# An antibody Fv against a Massilia PEP-CTERM protein

## The starting complex

The starting design is an antibody Fv whose heavy chain (HC) and light chain (LC) both rest against an NF038129 family PEP-CTERM protein from Massilia, or possibly one domain of it.

Target: MFDIKKIITKALLAVTFALGATAAWAGPSYHVAFDTSKFAGADGAMYFGFNSKKAATTAFAQVSNFSAGFEEEVIRGGSVFGDIPGAVIFSNSGEDNYLLQAVKLGGLLSFDVQFSGDFETFPGAMGALFGVALVDLSSNEYFGHDGNLVEFLLQPPNGNGDPSTTTIDTPTRIVTVTINAVPEPSDLLLVMTGLGLVALVRRRSNKAAH

Starting Fv: VH: EVQLVESGGGLVQPGGSLRLSCAASEFTFSKSALSWVRQAPGKGLEWVSVINYRGKAFYADSVKGRFTISRDNSKNTLYLQMNSLRAEDTGVYYCARENPFRFDYWGQGTLVTVSS VL: DIQMTQSPSSLSASVGDRVTITCQASQDIRRQANWYQQKPGKAPKLLIFDAFLGKTGVPSRFSASGSGTDFTFTISSLQPEDIATYYCHQKNGNLWTFGQGTRLEIK

The two are predicted to dock like this:
């Protein structure tokens, strides 16, 4: 017989850990959605690129929460870790970092992306570029726009006290970018502390009852 | 490291035919798009043709109908069949691997000379 | 069809000089501009892609910038081994277009 209290406690700890990991990440998560309804039945692939200038500060792009419609990987290059539909992490440390993934066109394709790394705090070389395009595999062209449909330009702090920035460019209405809500670190810490204390009290009560 | 090695260049008369090969190693050839890019003596680079991983071929207008790009995935080899050659086809022919936006690796090239 | 117009077509400079090469696209290509170096008798080599992104192993004296239609490639302190022809390049639609090249020589 399953112990429902242990299952609920494990689920709460997993949620607490996930929320804590999100808060420790420090930056916002972006939801990126592609309306591919105009291209139903076409043979397409999604290109992801994450690259920076030589000697740039370290940056990462974590891509996750993929919708339906992502099919087999075609090819990847450089520092790209993990696989769709799981999380995929791009590092700017590789040489020409990219992923080309086959997709089913005609519906909504979406994912979340979150950026991290030394670029957030260390002044240095110019930043990194995260770009996403739709490639038409039955022609030598792109869907919606020639080249990237969305670009995230990450720039480190300058030497004059200005903070790091993320600039988002979407030249067409095919792509929408929204910012996912992230709890404040102090509020999240308070919630995690309370959940952790409740879990510990329940563990001690269960152990003492046995 | 990615390696691309062209061969099959030579001297040929106008109207003649020539077949170029590009042997590839150190990457997944069957999942890559590959192009031919040529360079006339003392001139700039000119894209000629590409074959994608689906096997679809595309050509510059200057060679359409005369040149045929193909691939043999079992031999990791790219081909360019050149027919009805003209003097203006003279140049060094490079095989290049591409991602959707750029040529990331190039071979050393093979010289094609079309003259009487 | 998109044309890439490089300027200058040739350039002679001294070791240590700052060298600037420009490339103008006939229409907006965003950051989809690449720069190749071709040393005499050698194959082209990709140096910079997506307007400003350098490959690993490219010397720090090489940089580039731009977006839209205007792109710049710079060598901050020219070295003897930088003798080459430099090409800008883009893909838009079904055409791969190179600039005509800039031949760089040392005085």
């Amino acid at each position: 017989m399953f112990d429902i209290k242990k299952i609920i406690t494990k689920a709460l700890l997993a949620v607490t850990f996930a929320l804590g990991a999100t808060a420790a990440w420090a930056g916002p998560s972006y939801h990126v959605a592609f309306d591919t309804s105009k291209f139903a039945g076409a043979d397409g692939a999604m290109y992801f690129g994450f690259n920076s200038k030589k000697a740039a500060t370290t940056a990462f792009a974590q891509v996750s929460n993929f919708s339906a419609g992502f099919e087999e990987e075609v090819i990847r290059g450089g520092s790209v870790f993990g696989d769709i539909p799981g999380a995929v992490i791009f590092s700017n440390s590789g040489e020409d970092n990219y992923l080309l993934q086959a997709v089913k066109l005609g519906g909504l394709l979406s994912f979340d992306v979150q950026f991290s790394g030394d670029f957030e705090t260390f002044p240095g070389a110019m930043g990194a570029l995260f770009g996403v395009a739709l490639v038409d595999l039955s022609s030598n062209e792109y869907f919606g726009h020639d080249g990237n449909l969305v670009e995230f330009l990450l720039q480190p702090p300058n030497g004059n006290g200005d903070p790091s920035t993320t600039t988002i460019d979407t030249p067409t209405r095919i792509v929408t970018v929204t910012i996912n809500a992230v709890p404040e670190p102090s509020d999240l810490l308070l919630v995690m502390t309370g959940l952790g204390l409740v879990a510990l009290v329940r563990r001690r009560s269960n152990k003492a009852a046995h | 490291e990615v390696q691309l090695v062209e061969s099959g260049g030579g001297l040929v008369q106008p109207g003649g035919s020539l077949r170029l090969s590009c042997a590839a190693s150190e990457f997944t050839f069957s999942k890559s798009a590959l192009s031919w890019v040529r360079q006339a003596p003392g001139k700039g680079l000119e894209w000629v043709s590409v074959i994608n991983y689906r096997g679809k071929a595309f050509y510059a207008d200057s060679v359409k109908g005369r040149f045929t790009i193909s691939r043999d995935n079992s031999k990791n080899t790219l081909y360019l069949q050149m027919n009805s050659l003209r003097a203006e086809d003279t140049g060094v022919y490079y095989c290049a691997r591409e991602n959707p936006f750029r040529f990331d690796y190039w071979g050393q090239g093979t010289l094609v000379t079309v003259s009487s | 069809d998109i044309q890439m117009t490089q300027s200058p077509s040739s350039l002679s400079a001294s070791v240590g000089d700052r060298v600037t090469i420009t490339c103008q696209a006939s229409q907006d290509i965003r950051r989809q501009a690449n720069w190749y170096q071709q040393k005499p008798g050698k194959a082209p080599k990709l140096l910079i892609f997506d307007a400003f992104l350098g490959k690993t192993g490219v010397p720090s004296r090489f940089s580039a910038s731009g977006s839209g239609t205007d792109f710049t490639f710079t060598i901050s302190s020219l070295q003897p081994e930088d003798i080459a022809t430099y090409y800008c390049h883009q893909k838009n639609g079904n055409l791969w277009t190179f600039g005509q090249g800039t031949r760089l020589e040392i005085k």

Numbering is sequential along each chain, and residues without an HC or LC prefix belong to the target. HC CDR3 lies across the strand residues Tyr47, Tyr98, Val135 and Tyr142. HC CDR2 and LC CDR3 flank the segment from Leu137 to Asn140, LC CDR1 faces Glu151 and Asp169, and LC CDR2 sits beside Asn51 and Glu95.

All structures and binding changes here come from computational prediction, with nothing measured. Each variant is built on and compared with the template, the best design so far.

## The CDR3 loops and their neighbours

With LC K91N, predicted affinity falls sharply. LC Lys91 hydrogen-bonds to the Asn140 backbone and lies against Tyr142, whereas asparagine keeps only a bond from its own backbone to Tyr142. Lysine's reach and charged tip probably both matter.

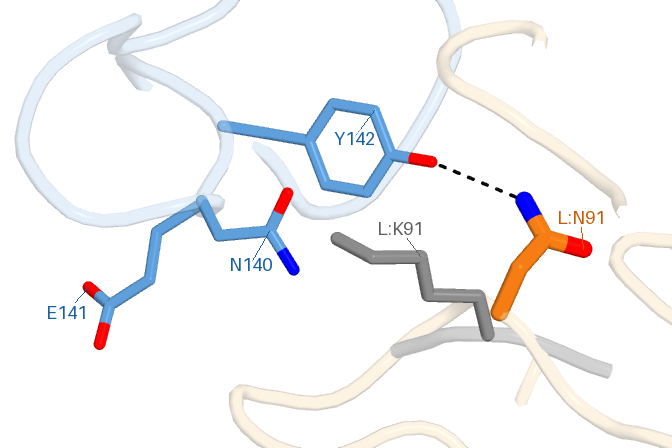
LC K91N beside Asn140, Glu141 and Tyr142, with the old side chain gray, the new one orange and target residues blue. Throughout, dashed lines are the polar contacts of just the one model drawn; a bond that most other predictions lack is treated as absent in the text.

The pair HC F58W and LC G93D is predicted to be harmful. Tryptophan extends the phenylalanine's contact with Ser139 and Asn140 to Ser138. The aspartate, however, loses glycine's backbone bond to Asp146 and brings negative charge near Glu141. Repulsion is a plausible cause, though neither swap is tested alone.

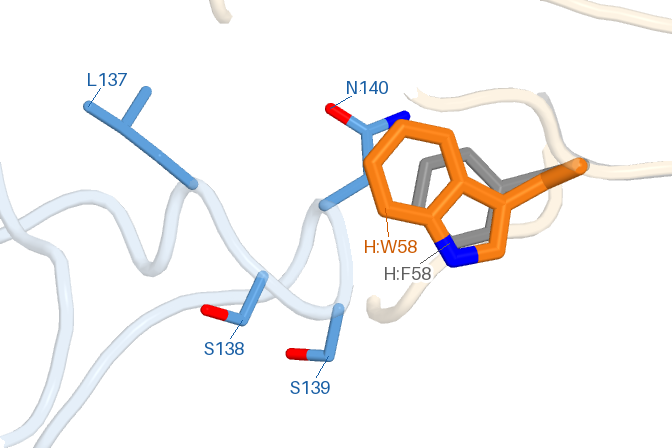
HC F58W with Leu137, Ser138, Ser139 and Asn140.

HC R102N causes a large drop in predicted affinity. Arginine donates a hydrogen bond to Tyr47 and forms a salt bridge with Asp96, while the short, neutral asparagine only grazes Asp96. This site appears to need a long cation.

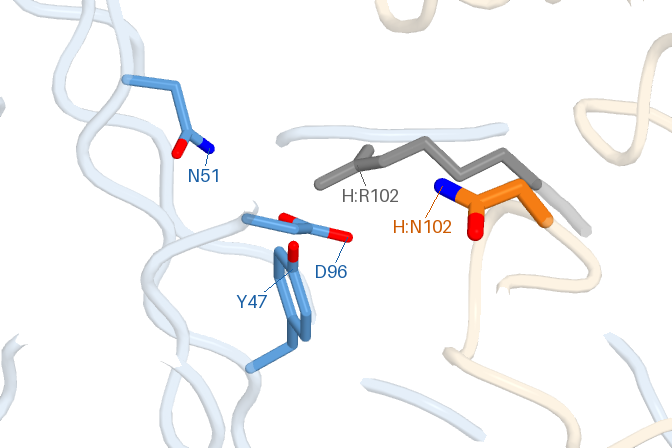
HC R102N with Tyr47, Asn51 and Asp96.

Combining HC R54D with LC K91T is predicted to be very harmful. The variant cannot be placed reliably, so its contacts are unknown. In the template, HC Arg54 pairs with Asp43 and leans on Leu137, and an aspartate could repel that acidic partner. Losing LC Lys91 might also suffice to explain the result.

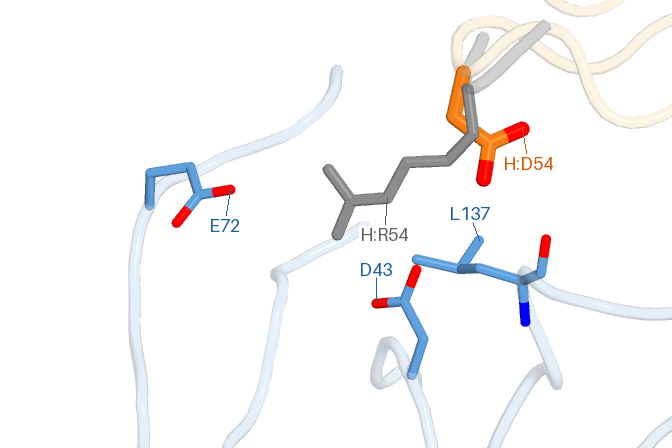
HC R54D, laid onto the template's pose, with Asp43, Glu72 and Leu137.

## The light-chain loops and HC CDR2

LC R30S with LC G93R leaves predicted affinity about level. Serine gives up LC Arg30's salt bridges to Glu151 and Asp169, its bond to the Asn148 backbone and most of its packing. The new LC Arg93 bridges to Glu141 and Asp146, so gains at one acidic patch may offset losses at another. The template is kept.

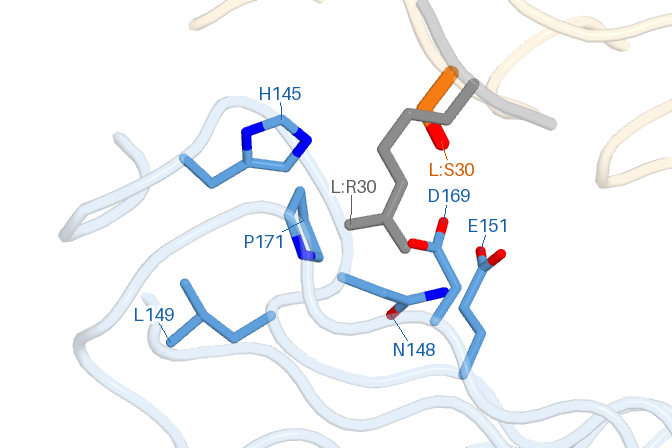
LC R30S with His145, Asn148, Leu149, Glu151, Asp169 and Pro171.

Predicted affinity falls when LC L53Y, G54N, K91Q and N92Q are made together. Tyrosine retains leucine's contacts with Asn51 and Ser52 but loses Leu129. LC Asn54 gains a hydrogen bond to Lys53, and LC Gln92 stays against Asp146. LC Gln91 lacks the bond to Asn140 and scarcely reaches Tyr142, making it a likely contributor given the earlier K91N result.

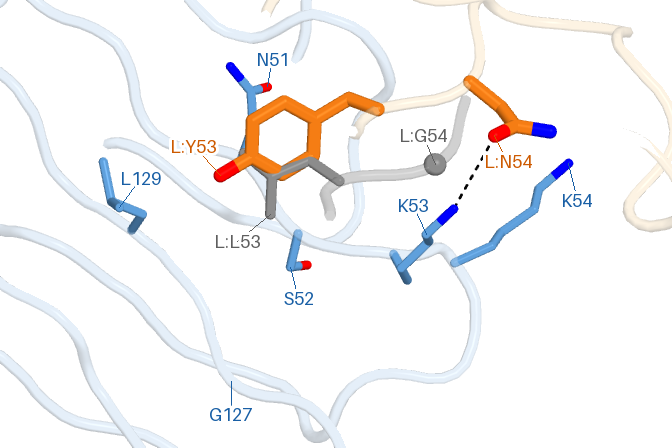
LC L53Y and G54N with Asn51, Ser52, Lys53, Lys54, Gly127 and Leu129.

HC F58Y together with LC Q32H, F52D and G93D is also predicted to be harmful. HC Tyr58 trades packing for a bond to the Ser138 backbone, and LC Asp52 gains a salt bridge to Lys53. LC His32 loosens the contact with Gly147, while LC Asp93 again sits near Glu141. That recurring charge clash is suggestive but not isolated.

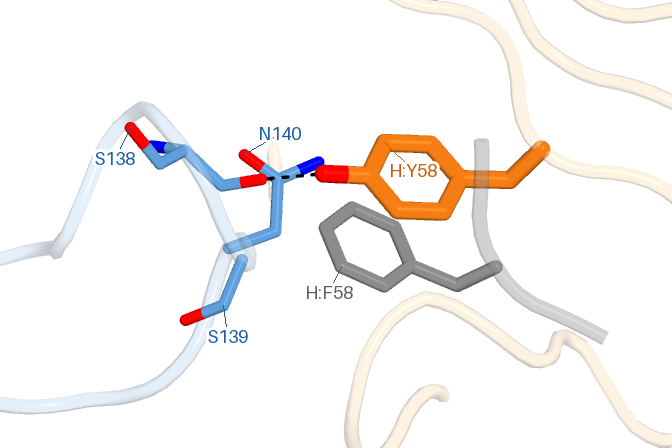
HC F58Y with Ser138, Ser139 and Asn140.

## The heavy chain at the strands and Leu137

With HC K56N and P100M, predicted affinity rises. Asparagine bonds to the Leu137 backbone, which lysine only brushed. Methionine preserves proline's contacts with Tyr47 and Val135 and adds packing against Leu100 and Tyr142, suggesting that a flexible nonpolar chain covers this surface better. Either swap could be responsible, and both enter the template, although LC Lys55 loses its salt bridge to Glu95.

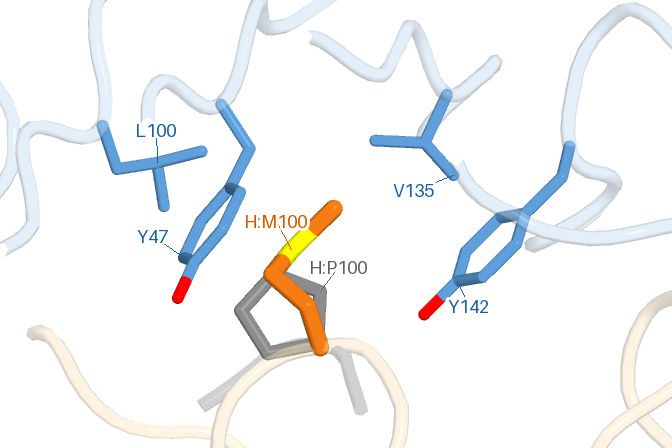
HC P100M with Tyr47, Leu100, Val135 and Tyr142.

HC N99L is predicted to be helpful and is carried forward. Leucine forfeits asparagine's hydrogen bond to Asp96 but stays against Tyr98, while LC Thr56 gains a bond to the Asp96 backbone. A nonpolar side chain may simply suit the aromatic ring better.

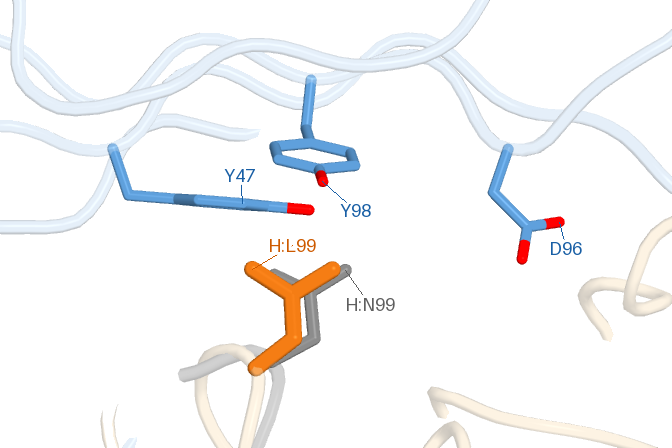
HC N99L with Tyr47, Asp96 and Tyr98.

HC N52L lowers predicted affinity. Leucine rests against Ser139 and Asn140 but cannot reproduce asparagine's hydrogen bond to the Leu137 backbone, and HC Asn56 loses its own bond there. This exposed backbone seems to prefer polar partners.

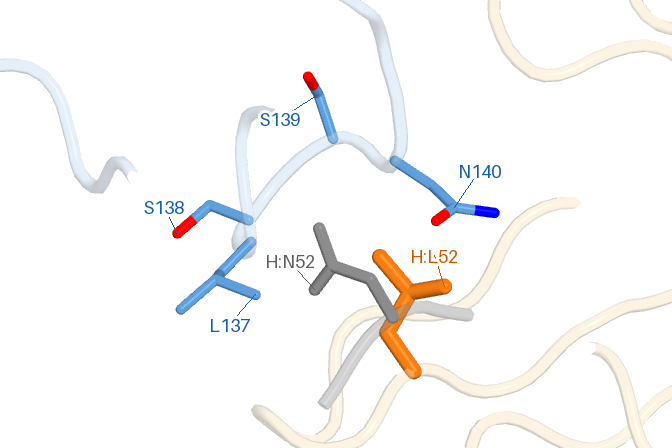
HC N52L with Leu137, Ser138, Ser139 and Asn140.

## The CDR2 loops and surrounding contacts

A variant carrying HC Y53I and R54K with LC K55F and G93K raises predicted affinity and becomes the template. HC Ile53 keeps Leu137 but releases Val74, and HC Lys54 maintains the Asp43 salt bridge. LC Phe55 replaces a lysine that no longer had a stable partner, lying against Asp96 and bonding through its backbone to Lys54. LC Lys93 makes no lasting contact. Both HC Asn52 and HC Asn56 now bond to the Ser138 backbone. No single swap can be credited.

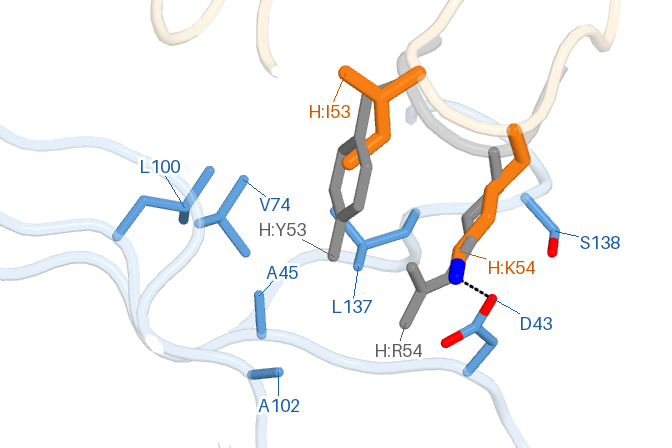
HC R54K and Y53I with Asp43, Ala45, Val74, Leu100, Ala102, Leu137 and Ser138.

Together, LC Q32V, L53V, F55H and T56S are predicted to be harmful. LC Val32 touches Tyr142 without glutamine's hydrogen bond, and LC Val53 loses Ser52 and Leu129. LC His55 and LC Ser56 largely withdraw from the Glu95–Asp96 loop, and HC Arg102 loses its salt bridge. These smaller side chains probably loosen the fit collectively.

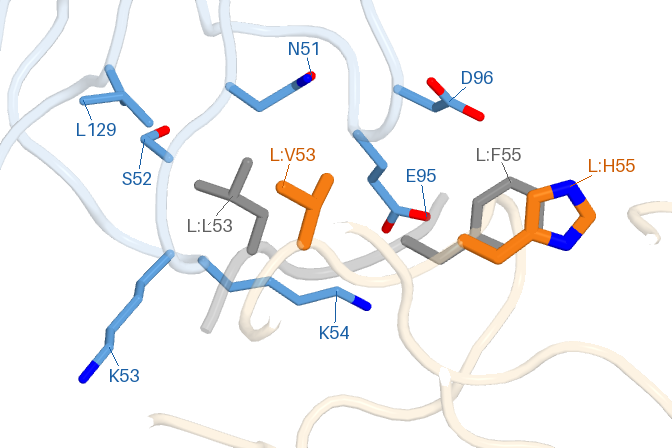
LC L53V and F55H with Asn51, Ser52, Lys53, Lys54, Glu95, Asp96 and Leu129.

HC F101I is predicted to be harmless, but brings no gain and is not adopted. Isoleucine keeps the Tyr142 contact while losing Asn140, and LC Gln32 drops its bond to Tyr142. An aromatic ring seems optional here.

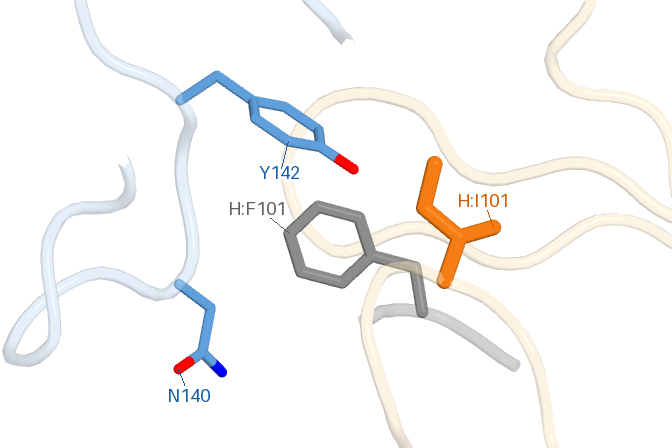
HC F101I with Asn140 and Tyr142.

For the framework swap LC F49I, predicted affinity falls. Phenylalanine spans Asn51 and Asp96, both of which isoleucine hardly reaches, and LC Leu53 loses Leu129. The broad ring may support its neighbour as well as cover the target.

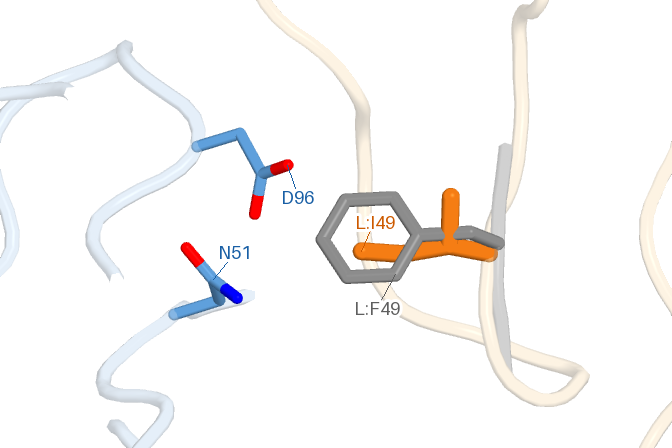
LC F49I with Asn51 and Asp96.

## What the target wants

The best design carries HC Y53I, R54K, K56N, N99L and P100M with LC K55F and G93K. Its interface is confidently modelled, and its predicted affinity is far above the starting design's.

Final Fv: VH: EVQLVESGGGLVQPGGSLRLSCAASEFTFSKSALSWVRQAPGKGLEWVSVINIKGNAFYADSVKGRFTISRDNSKNTLYLQMNSLRAEDTGVYYCARELMFRFDYWGQGTLVTVSS VL: DIQMTQSPSSLSASVGDRVTITCQASQDIRRQANWYQQKPGKAPKLLIFDAFLGFTGVPSRFSASGSGTDFTFTISSLQPEDIATYYCHQKNKNLWTFGQGTRLEIK

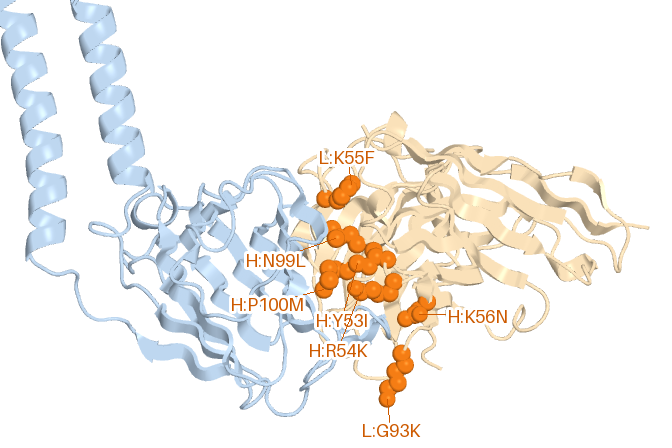
The final complex, with the target pale blue, the binder pale orange and side chains that differ from the start as orange spheres.

The predictions favor a nonpolar centre, with HC Leu99 against Tyr98, HC Met100 across Tyr47, Val135 and Tyr142, and phenylalanine or isoleucine at HC 101. Around it they favor long cations, most clearly HC Arg102 for Asp96 and Tyr47 and LC Lys91 for the Asn140 backbone. Less directly, they support a positive residue at HC 54 facing Asp43.

The Leu137–Ser138 backbone is best served by a hydrogen-bonding residue at HC 52, and perhaps at HC 56. The Asn51 and Asp96 region favors LC Phe49, probably aided by LC Leu53 and LC Phe55. The predictions argue against short neutral replacements for HC Arg102 or LC Lys91, leucine at HC 52 and isoleucine at LC 49. More tentatively, since these swaps appear only in combination, they disfavor acidic residues at HC 54 and LC 93.